# Mutating a minibinder against Tropomyosin alpha-1 chain-like

The target is Tropomyosin alpha-1 chain-like, from rosids.

Target sequence: MAGSDARKQLLNLIHDFASEKSHGGTVLTCTPFPVLHSPVCLVPEKINAERRVVSLRKRIEELGSELEIANAELEEAKRTKETAEQEVKGYEVELAMNEATVQTLELRISHTQDEISAVGSEVEALKNKEAASRDEFISEMFEINAKIRKFQESIAGHIHEEEYCGSAEGDGLQEDPKLGEEEVTEGDLRELEDMLAGVVSQTAKAEEEYKAEQNTQKQV

Starting binder sequence: MSLVSRILSILRKIFEAFGERFMIFMRRRKDDDDDDDDDDDDDDEGDEIMKLMMEFMEDLESL

Backbone model:
Amino acid sequence: MAGSDARKQLLNLIHDFASEKSHGGTVLTCTPFPVLHSPVCLVPEKINAERRVVSLRKRIEELGSELEIANAELEEAKRTKETAEQEVKGYEVELAMNEATVQTLELRISHTQDEISAVGSEVEALKNKEAASRDEFISEMFEINAKIRKFQESIAGHIHEEEYCGSAEGDGLQEDPKLGEEEVTEGDLRELEDMLAGVVSQTAKAEEEYKAEQNTQKQV
Amino acid sequence: MSLVSRILSILRKIFEAFGERFMIFMRRRKDDDDDDDDDDDDDDEGDEIMKLMMEFMEDLESL
């Protein structure tokens, strides 16, 4: 709007300048009669036309200067716009790099969470296995302790009967002991032999598992 | 060799095998304690097994 007004004023001023210059020249050339001393009649009109021409030239120069300033302001605004556009592109690149970094970190977090879950499951399985092995060991100890006490009762009964029945059984080749005491026999021995084999097997297994655990620990 | 003598021999061998298993259990418990501070429950369970081993030995010696 202001640029359009200045251009319109300039064009109008150029038109007025051309009209005033032609009018001044036309007055001088359009006086055919020699009657009057022309200098008096023509001089004021020529002076006024010359003053108008000078004034219009000055105005043209002023408008030219204003136009030059306006163009300089436009060029500054263009440079400012271009700088801002380059800054926006820089921020877009930074955002893309940050998004890629976030994605990479999210994958690492997910992988670490999976590893934690897997280790947690392994720890729980090992604790359950250790507890089961301990309970089995305790159960085996109770079983054997019970058999020892049963054997002590059988021996105590056998010794007691030998003290009483020694004279009664002295004339008999049959050792036909009372039914309760016969249960301390080769059946009891075979049962203990079977139990020993089981205990030795479990002990060897426990030792091998411990050595394997130590080797795994050293490799870590 | 009397039957009683053979039975006592077997019981001594069983005690020795349990002793070896008990020592393995104690080594595992000690290894865990070196790495961690929450061990109060394990101490109670070790004491139970120790008590059972001592009862086993006492019962065997009474034969």

Nothing here is measured: all structures and outcomes are computed predictions.

## Trial 1: E20L/L63P

Problem: If the parent, meaning the best design so far, acquires E20L/L63P, which way would binding move?

Solution: Downward, by prediction, so the starting design remains the parent. Binder Leu20 rests against target Thr203 just as glutamate does. At the binder's tail, Leu63 lies against target Phe151 and Gln152, whereas proline finds no lasting partner. Losing that nonpolar cover is the likelier cause, although neither mutation is tested alone.

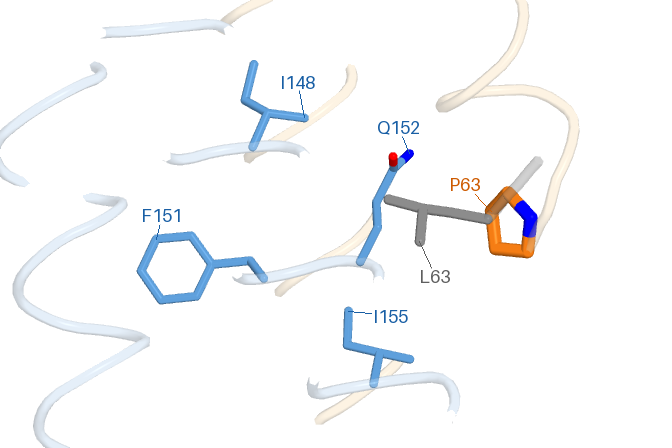
L63P, with the old side chain in gray, the new one in orange, and target Ile148, Phe151, Gln152 and Ile155 in blue. Only one of the repeated predictions is pictured each time, with dashes for its possible hydrogen bonds; the text follows the consensus of the predictions, so the two can differ.

## Trial 2: I14L/L63F

Problem: Would the I14L/L63F variant outcompete the parent for the target?

Solution: No, it is expected to lose, and the parent stays. Binder Leu14 keeps isoleucine's contacts with target Ile144 and Leu196 and adds Val199. Binder Phe63 keeps target Phe151 and Gln152 and adds Ile155. Both touch more hydrophobic surface, so the contacts do not explain the decline.

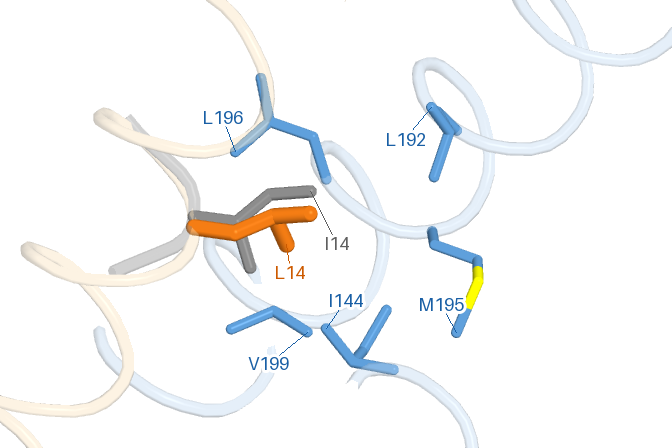
I14L among target Ile144, Leu192, Met195, Leu196 and Val199.

## Trial 3: L3F/I24V

Problem: Would L3F/I24V make the binder hold the target any differently?

Solution: Yes, more weakly in the prediction, so neither mutation is kept. Binder position 3 still meets target Thr185 and Leu189, and position 24 still meets target Ala206, Glu207 and Tyr210. With the partners unchanged, the cause is unclear: the rigid ring may fit less well than leucine, or the smaller valine may pack more loosely.

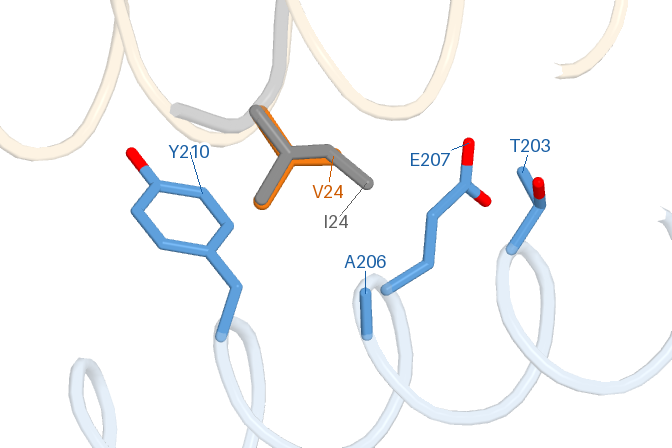
I24V beside target Thr203, Ala206, Glu207 and Tyr210.

## Trial 4: L3D/F18Y

Problem: What is the call on L3D/F18Y: keep, cut or indifferent?

Solution: Cut; predicted binding worsens. Binder Asp3 gives up leucine's contacts with target Thr185 and Leu189, and binder Ile10 also loses Leu189. A short, negative side chain probably suits this acidic, partly nonpolar stretch poorly. Binder Tyr18 retains phenylalanine's hydrophobic partners but loses target Glu140. A new hydrogen bond from binder Asp31 to target Gln214 apparently cannot compensate.

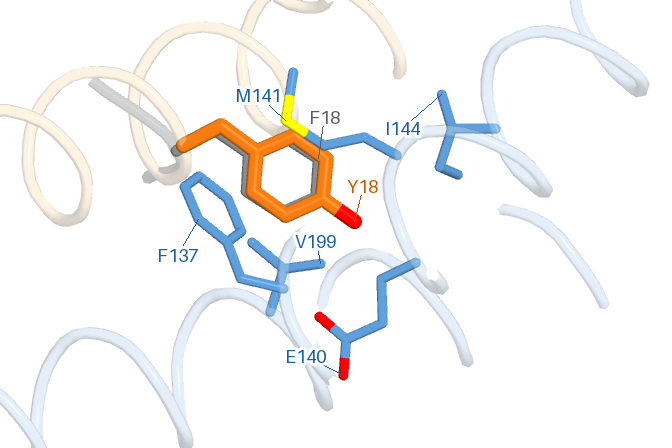
F18Y among target Phe137, Glu140, Met141, Ile144 and Val199.

## Trial 5: I14L/E48L

Problem: Suppose the parent takes on I14L/E48L. Where would binding go?

Solution: Probably nowhere; the prediction is flat and the parent stays. Binder Leu14 adds target Met195 and Val199, while binder Leu48 settles against target Ile138, which glutamate only grazes. Since I14L appears here without a net penalty, L63F becomes the stronger suspect in trial 2, unless E48L is masking a cost.

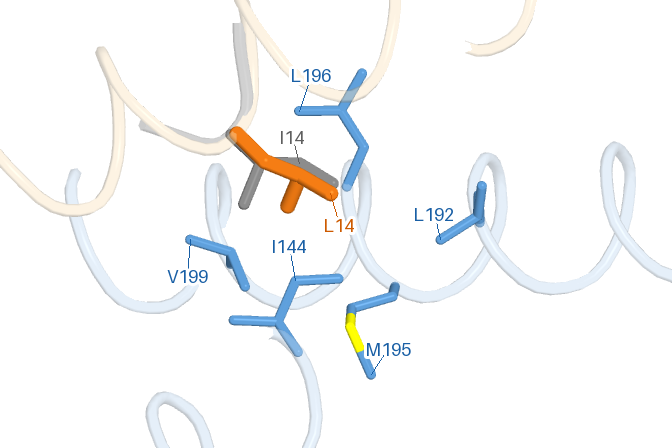
I14L with target Ile144, Leu192, Met195, Leu196 and Val199 around it.

## Trial 6: R21N/E55L

Problem: Would R21N/E55L beat the parent in a contest for the target?

Solution: No, it is predicted to lose and is set aside. Binder Arg21 forms a salt bridge with target Glu140 and lies along Phe137, Gln202 and Thr203. The shorter, neutral asparagine retains only Thr203. Binder Glu55 merely brushes target Asn145 and Arg149, and Leu55 has no stable contact, so losing arginine's reach and charge probably matters more.

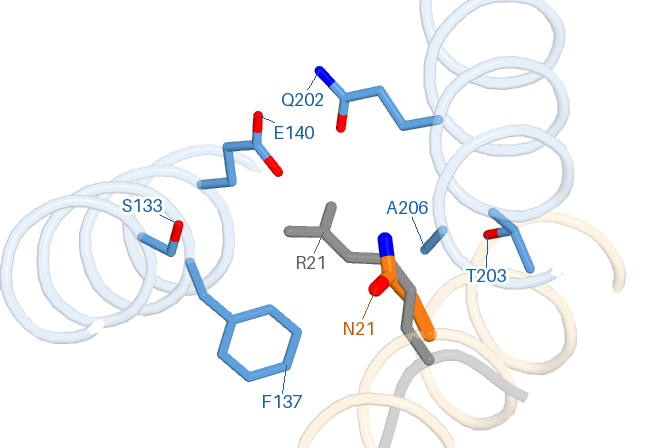
R21N near target Phe137, Glu140, Gln202 and Thr203.

## Trial 7: L3K/R28E

Problem: Would the L3K/R28E variant bind any differently from the parent?

Solution: Yes, modelled binding is weaker, and the pair is dropped. Binder Arg28 forms salt bridges with target Glu209 and Glu213. Glutamate still touches target Tyr210 but loses both bridges and puts a negative charge near Glu213, a plausible source of repulsion. Binder Lys3 loses target Thr185 and binder Ile10 loses target Leu189, which may add to the cost.

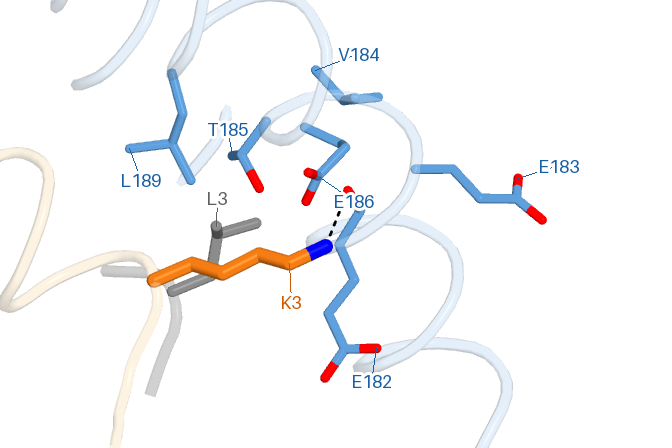
L3K beside target Val184, Thr185, Glu186 and Leu189.

## Trial 8: E20R/I49M

Problem: Keep, cut or indifferent: which applies to E20R/I49M?

Solution: Keep; computed binding improves, and this variant becomes the parent. Binder Arg20 preserves the contact with target Thr203 and adds a salt bridge to Glu207, which glutamate cannot offer. Binder Met49 covers target Phe137 and Ile138 as isoleucine does, but with a more flexible chain.

Elsewhere, binder Leu11, Phe25 and Glu48 gain packing against target Ile144, Ser133 and Ile138 respectively, while binder Asp31 loses its hydrogen bond to target Tyr210. The new charge pair is an appealing explanation, but the two mutations' effects cannot be separated.

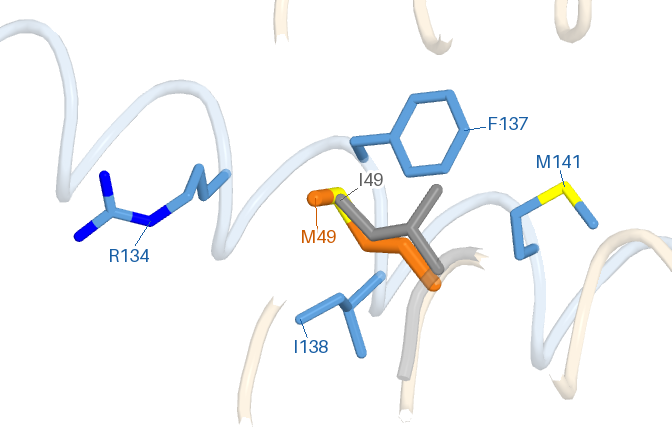
I49M beside target Arg134, Phe137, Ile138 and Met141.

## Trial 9: L3K/A17E

Problem: If the new parent acquires L3K/A17E, in which direction would binding shift?

Solution: Most likely neither; the prediction stays about level, and the pair is not adopted. In this parent, binder Leu3 touches target Val184 and Thr185, and lysine trades Val184 for a salt bridge with Glu186. Binder Glu17 hydrogen-bonds to target Thr203, as alanine's backbone does, and also reaches Val199 and Val200. The cost of drawing charged groups out of water may offset these additions.

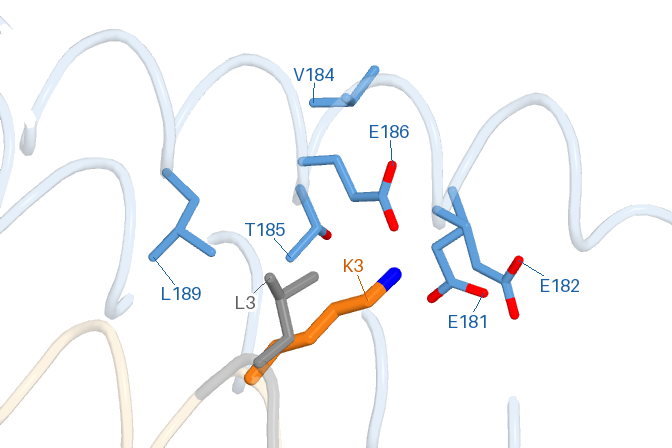
L3K near target Val184, Thr185, Glu186 and Leu189.

## Trial 10: M1E/R27N

Problem: Would the M1E/R27N variant win the target from the parent?

Solution: Plausibly not; they are predicted to be evenly matched, so the parent stands. Binder position 1 has no persistent target contact as either methionine or glutamate. Binder Asn27 leans on target Tyr210 as arginine does, suggesting that this contact does not need a positive charge.

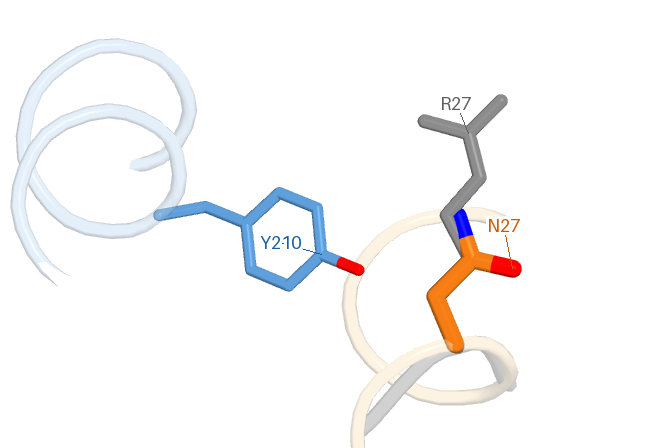
R27N next to target Tyr210.

## Trial 11: L3H/F56Y

Problem: Would L3H/F56Y change how tightly the binder holds on?

Solution: Yes, the hold is expected to weaken, and both mutations are discarded. Binder Phe56 sits on target Met141, Ile144 and Ile148. Tyrosine keeps only Ile148 and picks up the polar Asn145, while binder Leu11 and Ile14 both lose target Ile144. The hydroxyl may unsettle this cluster in the current parent, but binder His3 also exchanges target Thr185 for Leu189 and could be responsible.

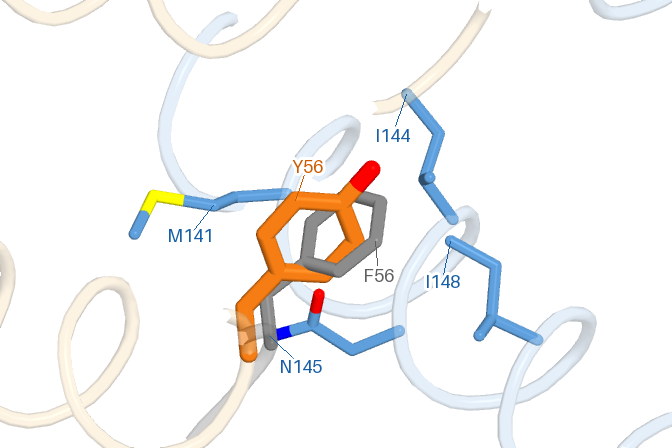
F56Y among target Met141, Ile144, Asn145 and Ile148.

## Trial 12: R6K/L63S

Problem: Is R6K/L63S one to keep, one to cut, or a matter of indifference?

Solution: One to cut; modelled binding worsens. Binder Lys6 maintains arginine's contact with target Leu189. The small, polar Ser63, however, loses leucine's contact with target Phe151 and only skims Gln152, and other binder residues lose packing against target Ile144 and Thr203. Together with the proline and phenylalanine variants, this suggests that the tail prefers leucine's shape as well as its nonpolar character.

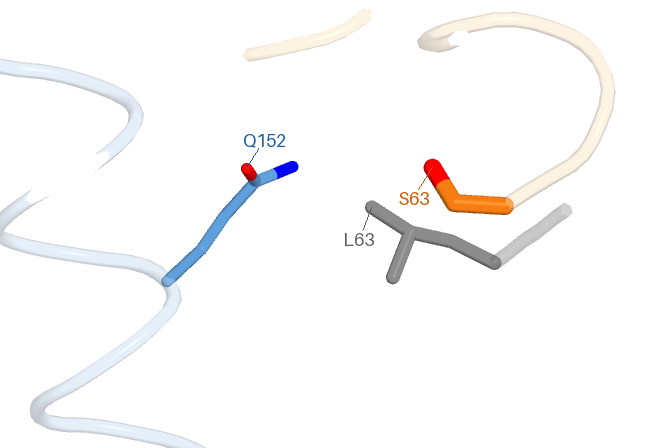
L63S near target Gln152, with the old binder overlaid on the new pose.

## Trial 13: F18Q/R27W

Problem: Imagine the parent with F18Q/R27W. Which way would binding move?

Solution: Upward, according to the prediction, and both mutations join the parent. Binder Gln18 keeps phenylalanine's contacts with target Phe137, Met141, Ile144 and Val199 but loses Glu140. Binder Trp27 takes arginine's place against target Tyr210, where a broad aromatic ring may pack better.

Binder Ile14 also gains target Met195 and binder Asp31 hydrogen-bonds to target Gln214, while binder Leu11 loses target Ile144. The contacts do not show why a polar glutamine would suit such nonpolar surroundings, and it may simply be tolerated.

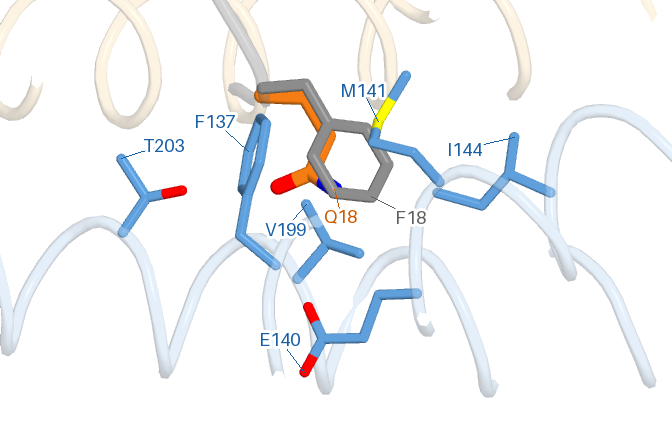
F18Q among target Phe137, Glu140, Met141, Ile144 and Val199.

## Trial 14: R20A/M49N

Problem: Would the R20A/M49N variant outcompete this parent?

Solution: No, it is predicted to lose by a wide margin, so the parent stays. Binder Ala20 cannot form arginine's salt bridge with target Glu207 and scarcely reaches Thr203. Binder Asn49 keeps target Arg134 but abandons methionine's hydrophobic partners, Phe137 and Ile138. Binder Gln18, Phe25 and Asp31 each lose a contact too, despite some gains around Ile14 and Gln18. Weakening an anchor on each binder helix at once may explain the size of the drop.

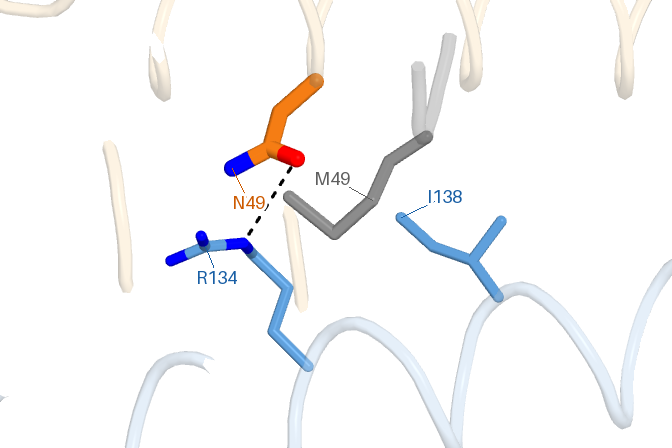
M49N near target Arg134 and Ile138, with the old binder overlaid on the new pose.

## Trial 15: E48Q/S62N

Problem: Would E48Q/S62N leave binding any different from the parent's?

Solution: No, it is computed to be essentially the same, and neither mutation is carried forward. Binder Gln48 rests on target Ile138 as glutamate does. Binder Asn62 loses serine's hydrogen bond to target Gln152 and makes only glancing contact, which suggests that this bond contributes little.

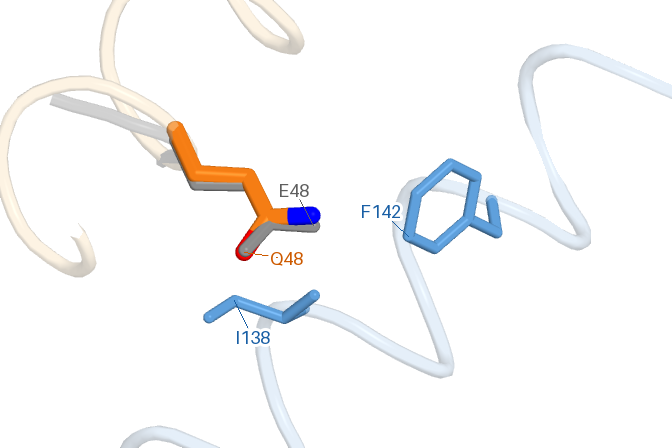
E48Q beside target Ile138 and Phe142.

## Trial 16: L11F/E45K

Problem: What is the verdict on L11F/E45K: keep, cut or indifferent?

Solution: Keep; predicted binding improves, making this the parent. Binder Leu11 touches target Ile148 and Phe151, and the larger phenylalanine extends to Lys147 and Leu192 as well. Binder Glu45 sits near the like charge of target Asp135, whereas lysine forms a salt bridge with it and lies against Ile138.

Binder Asp42 also gains a salt bridge to target Arg134, and binder Leu60 and Leu63 close in on target Ile148. Fuller packing and better matched charges may both contribute.

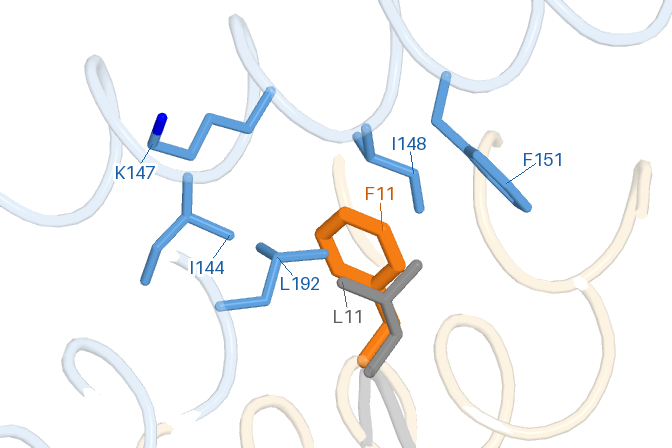
L11F among target Ile144, Lys147, Ile148, Phe151 and Leu192.

## Trial 17: D42E/F56Y

Problem: Were the parent to acquire D42E/F56Y, where would binding head?

Solution: Probably nowhere; it is modelled as flat, and the parent is unchanged. Binder Glu42 loses aspartate's salt bridge with target Arg134, so that bridge seems dispensable. Binder Tyr56 retains phenylalanine's contacts with target Met141, Ile144 and Ile148, unlike in trial 11. Either tyrosine's effect depends on its neighbours, or L3H accounts for that earlier decline.

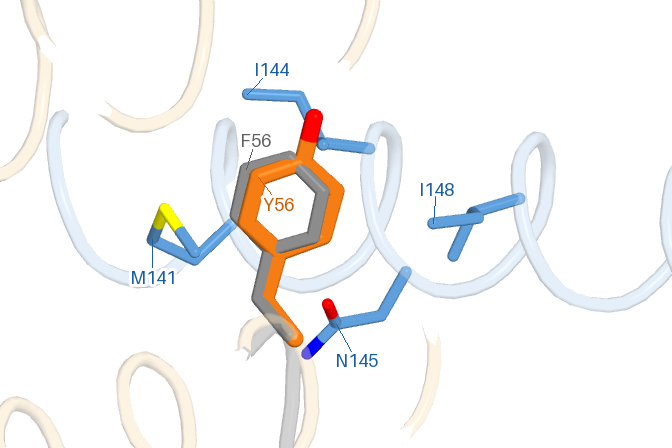
F56Y beside target Met141, Ile144, Asn145 and Ile148.

## Trial 18: I10V/D59L

Problem: Would I10V/D59L have the edge over the parent in competing for the target?

Solution: Plausibly not; the prediction has them about even, and the parent is retained. The shorter binder Val10 loses target Leu189 but keeps Leu192, Glu193 and Leu196. Binder Leu59 stays on target Ile148 and trades Gln152, including a backbone hydrogen bond, for Arg149. New contacts from binder Leu3 and Arg6 to target Glu186, the latter a salt bridge, may balance the losses.

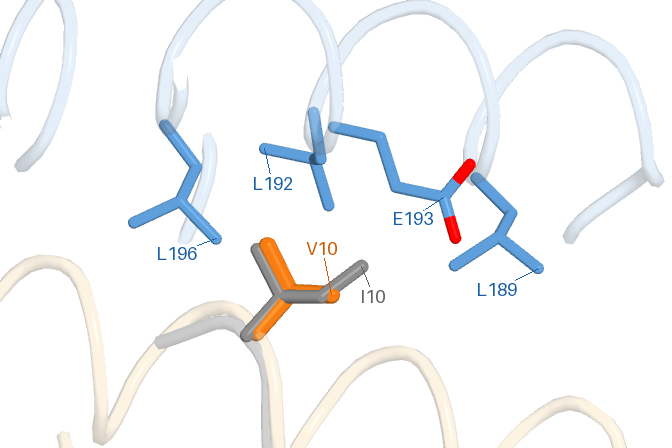
I10V beside target Leu189, Leu192, Glu193 and Leu196.

## The resulting design

The best design overall comes from trial 16 and carries L11F/F18Q/E20R/R27W/E45K/I49M. It is predicted to bind far better than the starting design, and its interface is modelled with confidence.

Final binder sequence: MSLVSRILSIFRKIFEAQGRRFMIFMWRRKDDDDDDDDDDDDDDKGDEMMKLMMEFMEDLESL

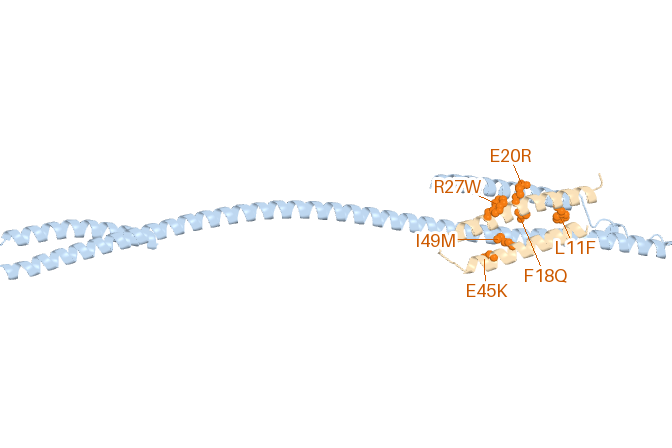
The whole final complex, with the target in pale blue, the binder in pale orange and the side chains that differ from the start as orange spheres.

## What does this target want from a binder?

The predictions favor a long hydrophobic face, though paired mutations make each single preference an inference. On the binder's first helix, Ile7, Ile10, Phe11 and Ile14 together cover target Ile144, Ile148, Phe151, Leu189, Leu192 and Leu196, while Ile24 and Trp27 meet target Tyr210. On the second, Met49, Leu52, Met53 and Phe56 follow the nonpolar strip from target Phe137 to Ile148, and binder Leu63 closes over target Phe151. Glutamine can serve at binder position 18.

Beside that face, the predictions favor long, positive side chains opposite the target's acids: binder Arg20 with Glu207, Arg21 with Glu136 and Glu140, Arg28 with Glu130 and Glu213, and Lys45 with Asp135.

They argue against removing or reversing those charges, putting a short polar residue at binder position 49, or replacing Leu63 with proline, serine or phenylalanine. Binder positions 1, 42, 48 and 62 appear more forgiving, and added contacts alone do not guarantee stronger predicted binding.